Mutations in a nanobody designed against a Paenibacillus AraC/XylS-type protein

The surface covered by the binder consisted of several helices and short adjoining loops in the target, a helix-turn-helix AraC/XylS-type domain-containing protein from Paenibacillus. All structures and binding effects described here were predicted, and none was measured experimentally.

Target sequence: MREIQSKYGLQDLICWMDVIIQKWMEQTRKEMGEKKSNKLVEQVKHYVEMNYAEEISFEAIAKGLFVHPKYLSQLFKRVTGENFVSYVNGYRIQRAMELLQSGHYMVYEVSEMTGFRNATYFSQVFKMLTGKSPSEVG

Starting nanobody: QVQLQESGGGLVQAGGSLRLSCAASGNISSPNYMGWYRQAPGKEREFVAAIFQSGVTTYADSVKGRFTISRDNAKNTVYLQMNSLKPEDTAVYYCASNGLQYWGQGTQVTVSS

Residues were numbered sequentially along each chain, without an antibody numbering scheme. Each trial mutated the best design so far and was compared with it. The starting nanobody could not be placed on the target with confidence.

The first trial, N27I+F52R, altered the binder's first and second binding loops, CDR1 and CDR2, where neither old residue had reliable contacts. Following these mutations, the binder was predicted to bind more weakly. Its position remained uncertain, so no contact could explain the decline.

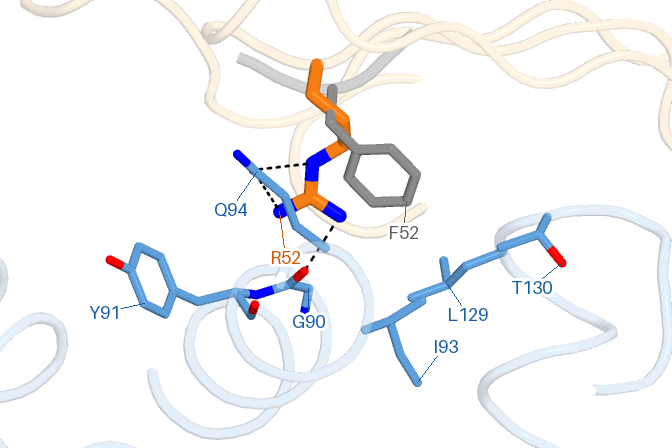
F52R near target Gln94, Leu129 and Thr130, with the old side chain gray, the new one orange and target residues blue. Throughout, dashed lines are the polar contacts of just the one model drawn; the text counts only contacts that most of the models share.

F52M+Y102G replaced aromatic residues in CDR2 and CDR3, again without known partners. The pair weakened the predicted affinity. This variant also lacked a dependable binding mode, leaving the cause open.

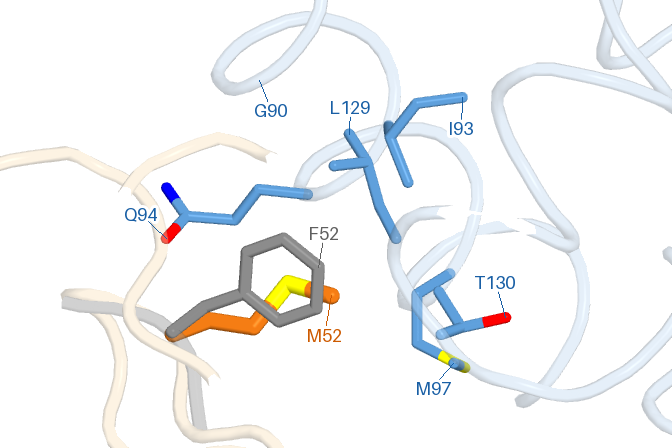
F52M near target Ile93, Gln94, Met97 and Thr130.

Q101D exchanged a CDR3 glutamine, whose contacts were likewise unknown, for a shorter, acidic residue. With Q101D, the binder was expected to bind far more tightly, and the mutation was kept. A defined complex emerged, with Asp101 hydrogen-bonded to target Asn83 and Ser86. A short carboxylate accepts such bonds with little loss of flexibility and probably helped anchor the loop.

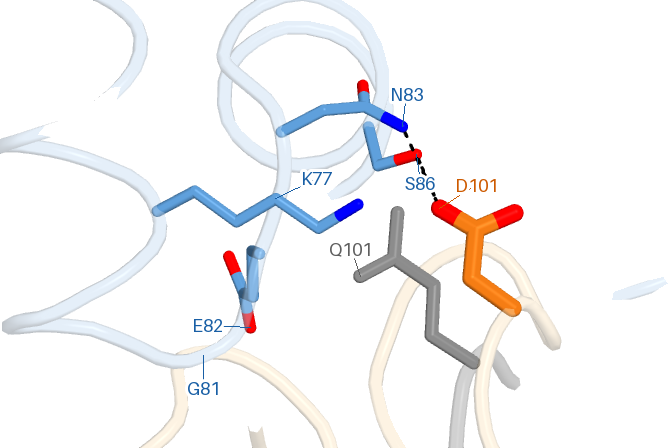
Q101D near target Asn83 and Ser86.

V56I+Y59F changed two CDR2 residues. Val56 had only grazed target Met97 and Glu98, and Tyr59 had grazed target Lys132. Predicted binding after these mutations improved, and both were carried forward. Ile56 packed against Met97 and Glu98, while Phe59 remained peripheral and binder Thr58 lost contact with Met97. Isoleucine's extra carbon plausibly filled a gap, although neither mutation was tested alone.

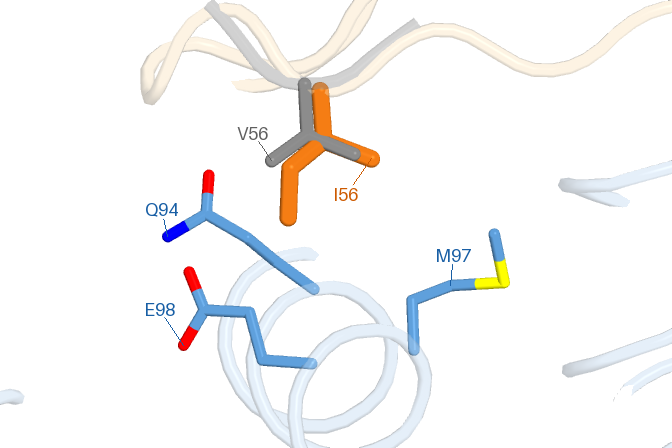
V56I near target Gln94, Met97 and Glu98.

S54G removed a CDR2 side chain from a residue that lay against target Gln94 and hydrogen-bonded to it through both backbone and side chain. Once it was made, the modelled grip was looser than that of the best design so far. Gly54 scarcely reached Gln94. Losing the hydroxyl, and perhaps loosening the loop, likely accounted for this.

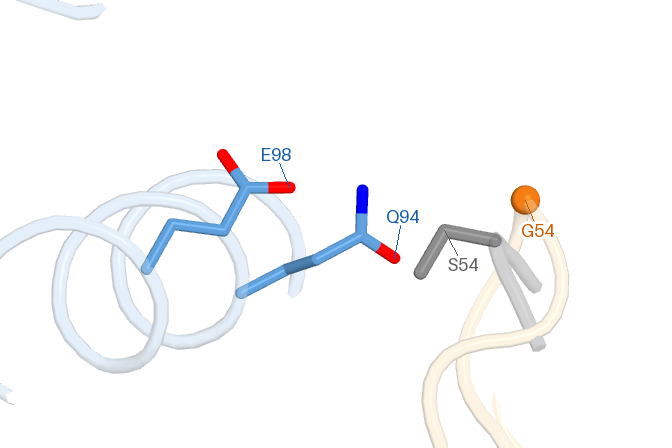
S54G near target Gln94 and Glu98.

T58N+N98S altered Thr58, which packed against target Thr130 and bonded to its backbone, and CDR3 Asn98, which packed against and hydrogen-bonded to target Glu82 and Ser86. Following the pair, computed binding was weaker. Asn58 lay against Met97 and Thr130 without the hydrogen bond, whereas Ser98 kept its bonds but lost the packing. Either mutation could have been responsible.

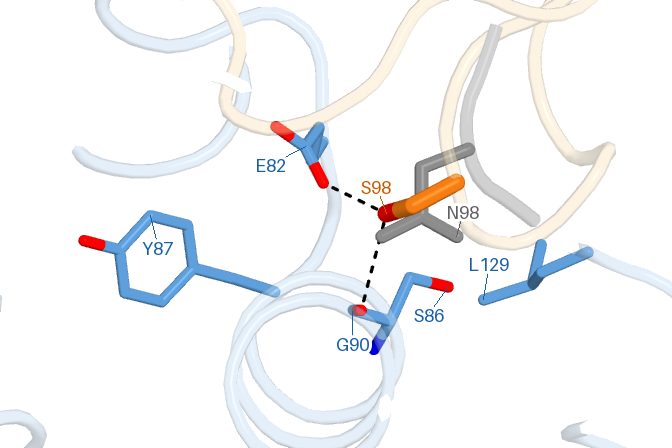
N98S near target Glu82 and Ser86.

S30R+A50G changed Ser30 in CDR1, which had no persistent partner, and Ala50 in CDR2, which lightly touched target Leu129. Together they lowered the predicted affinity. Arg30 bonded through its backbone to target Lys45, and Gly50 lost contact. Binder Phe52 and Thr58 gained packing, but Thr58 lost its bond to target Thr130 and binder Ile28 left target Val79. These mixed shifts offered no clear explanation.

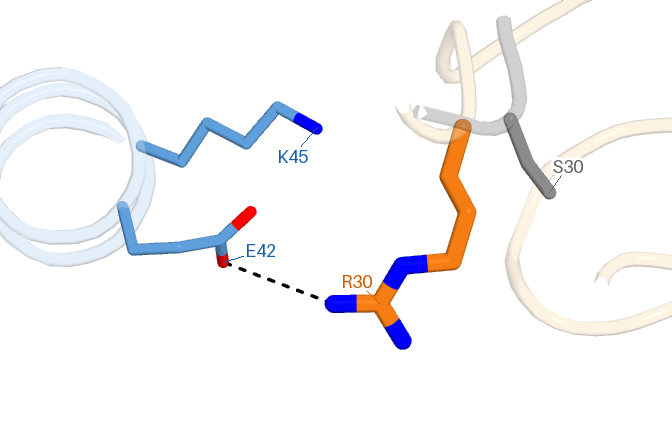
S30R near target Glu42 and Lys45.

Y33L+I56N replaced CDR1 Tyr33, which rested on target Leu129 and hydrogen-bonded to its backbone, and Ile56, which covered target Met97 and Glu98. With both mutations, the binder was expected to bind far less tightly. Leu33 retained the packing but had no hydroxyl for the bond, and polar Asn56 only brushed Met97 and the target's Gln101. Both losses may have contributed.

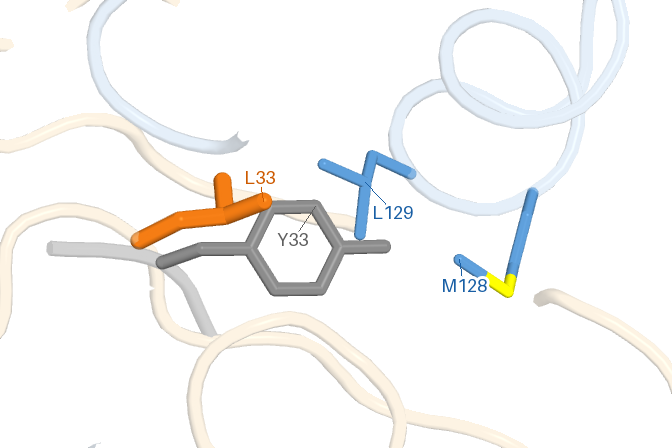
Y33L near target Met128 and Leu129.

Y33E, made alone, put an acidic residue in place of the tyrosine that contacted target Leu129. Modelled binding after this mutation was greatly reduced. Glu33 hardly touched Leu129 and made no hydrogen bond, and relief of a like-charge approach between binder Lys64 and target Lys132 did not compensate. A carboxylate can neither donate a bond to a backbone carbonyl nor cover a leucine well, so the site appeared to suit tyrosine's hydroxyl and ring.

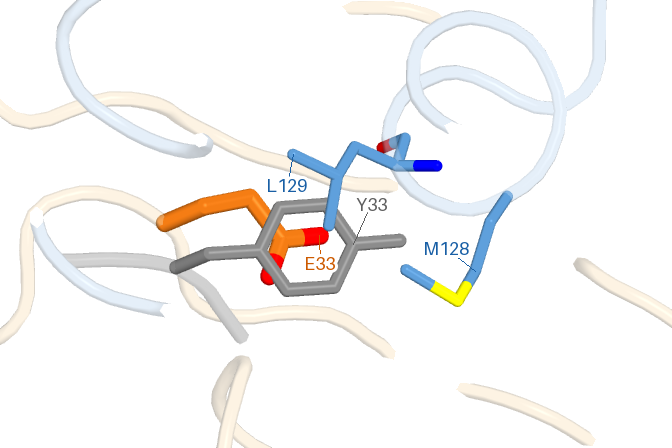
Y33E near target Met128 and Leu129.

F52K replaced the CDR2 ring that, in the best design so far, sat against target Ile93, Gln94 and Thr130. Once lysine was introduced, the predicted grip was far looser. The binder could no longer be positioned reliably, probably because a flexible, charged side chain was a poor substitute for a broad nonpolar face.

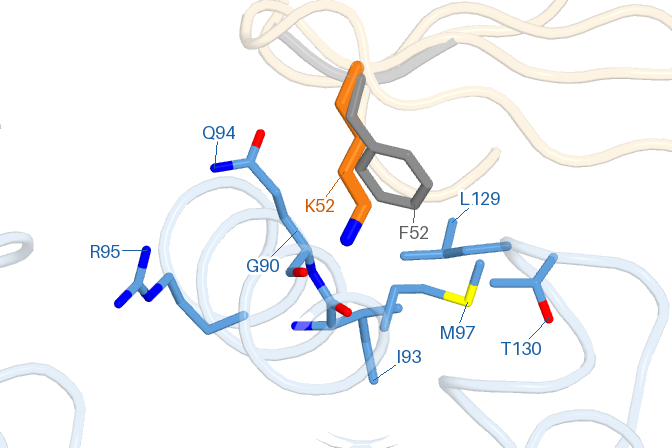
F52K near target Ile93, Gln94 and Thr130, with the variant superimposed on the earlier design's pose.

S54A+Y102P altered the serine bonded to target Gln94 and the CDR3 tyrosine that lay against and hydrogen-bonded to target Lys77. Following these mutations, the binder was predicted to bind more weakly. Ala54 kept its packing and backbone bond but lost the side-chain bond, and Pro102 had no lasting contact. The result fitted a role for the serine hydroxyl, though losing the tyrosine could equally have explained it.

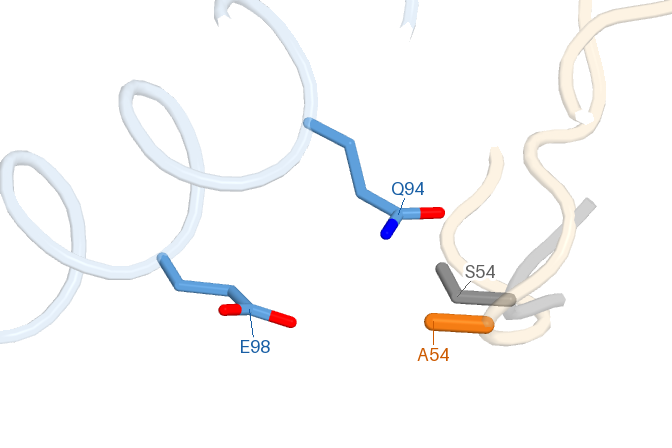
S54A near target Gln94 and Glu98.

F52V substituted a small hydrophobic residue for the ring against target Ile93, Gln94 and Thr130. It sharply weakened the computed affinity. No well-defined complex remained, which suggested that hydrophobicity alone was insufficient and that the site also needed phenylalanine's size or flat shape.

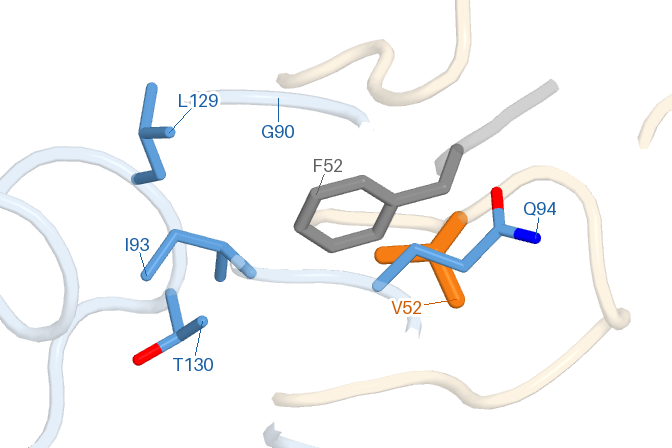
F52V near target Ile93, Gln94 and Thr130.

A50W+F52N enlarged the alanine at the edge of target Leu129 and made the same phenylalanine position polar. With this pair, the binder was expected to bind much less tightly. Its placement again became uncertain. Every variant lacking Phe52 had fared worse, so loss of the ring was a plausible cause, although crowding by Trp50 could not be excluded.

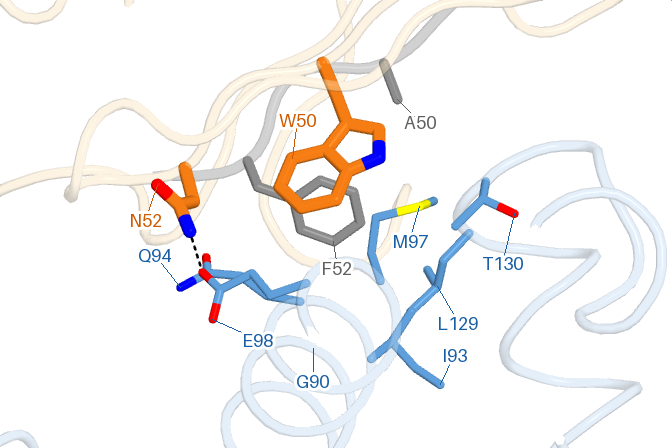
A50W+F52N near target Ile93, Gln94, Leu129 and Thr130.

N98G removed the side chain that had packed against and bonded to target Glu82 and Ser86. Predicted binding after N98G was about unchanged, and the mutation was not adopted. Gly98 only skimmed Gly81, Glu82 and Ser86, while binder Leu100 gained packing against target Leu129. Asparagine's contacts thus seemed dispensable or were offset, hinting that T58N had been the costlier half of the earlier pair.

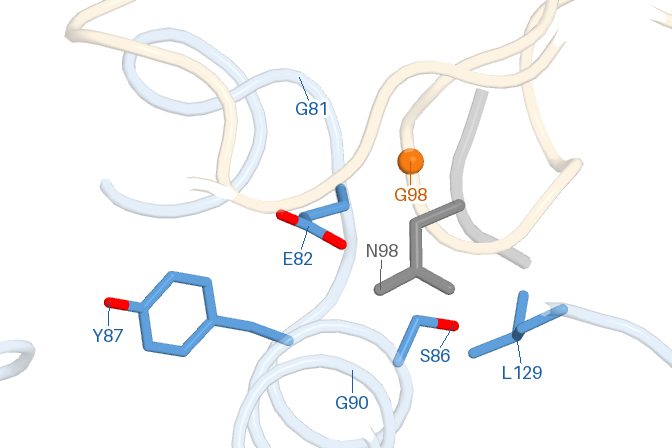
N98G near target Gly81, Glu82 and Ser86.

I56Y placed an aromatic ring where isoleucine had covered target Met97 and Glu98. Once it was made, the modelled grip was far looser than that of the best design so far. Tyr56 retained Met97 and hydrogen-bonded to the target's Gln101, but it lost Glu98, and binder Ile28 left target Val79. The ring may have been too bulky, shifting the binder at a cost the new bond could not repay.

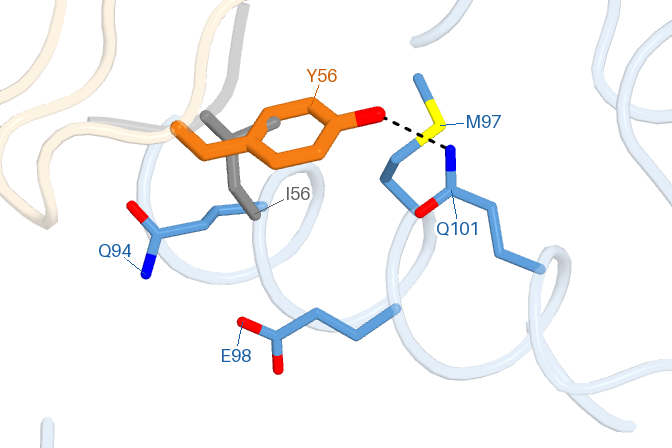
I56Y near target Met97, Glu98 and Gln101.

Q53Y+T58P changed CDR2 Gln53, which made only slight contact with target Gln94, and Thr58, which packed against and bonded to target Thr130. Following these mutations, the binder was predicted to bind more strongly, and both were kept. Tyr53 packed against Glu82, Tyr87, Gly90, Tyr91 and Gln94, hydrogen-bonding to Glu82 and, through its backbone, to Gln94. Pro58 retained only the packing on Thr130.

Elsewhere, binder Asn32 and Tyr33 gained bonds to target Thr80 and Glu82, respectively, and Phe52 reached Met97, while Ile28, Ser29 and Ser54 each lost a contact. The tyrosine plausibly filled space left open above target Gly90, which has no side chain, but its effect was not separated from that of the proline.

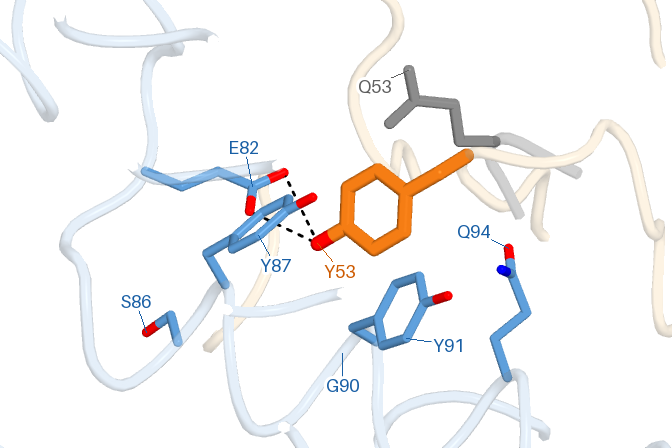
Q53Y near target Glu82, Tyr87, Gly90, Tyr91 and Gln94.

The best design overall carried Q53Y+V56I+T58P+Y59F+Q101D. It had a confidently modelled interface and was predicted to bind far better than the starting nanobody.

Final nanobody: QVQLQESGGGLVQAGGSLRLSCAASGNISSPNYMGWYRQAPGKEREFVAAIFYSGITPFADSVKGRFTISRDNAKNTVYLQMNSLKPEDTAVYYCASNGLDYWGQGTQVTVSS

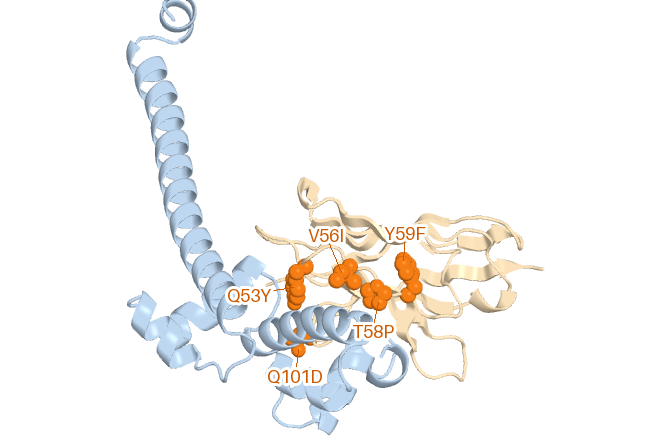
The final complex, with the target pale blue, the binder pale orange and side chains that differ from the start as orange spheres.

Taken together, the predictions favored an interface built on the target helix running from Ser86 to Glu98 and on the patch around Leu129 and Thr130. The best-supported binder residues were Phe52, a nonpolar ring spanning both regions, Tyr33, a ring with a hydroxyl for the Leu129 backbone, and Asp101, a short hydrogen-bond acceptor for Asn83 and Ser86. Target Gln94 favored a small hydroxyl residue at binder position 54, and target Met97 and Glu98 a medium-sized aliphatic residue at 56. Tyrosine at 53 and proline at 58 were favored as a pair, while position 98 tolerated glycine. The predictions argued against small, polar or charged residues at 52, an acid at 33, glycine at 54 and a bulky ring at 56, even one that added a hydrogen bond.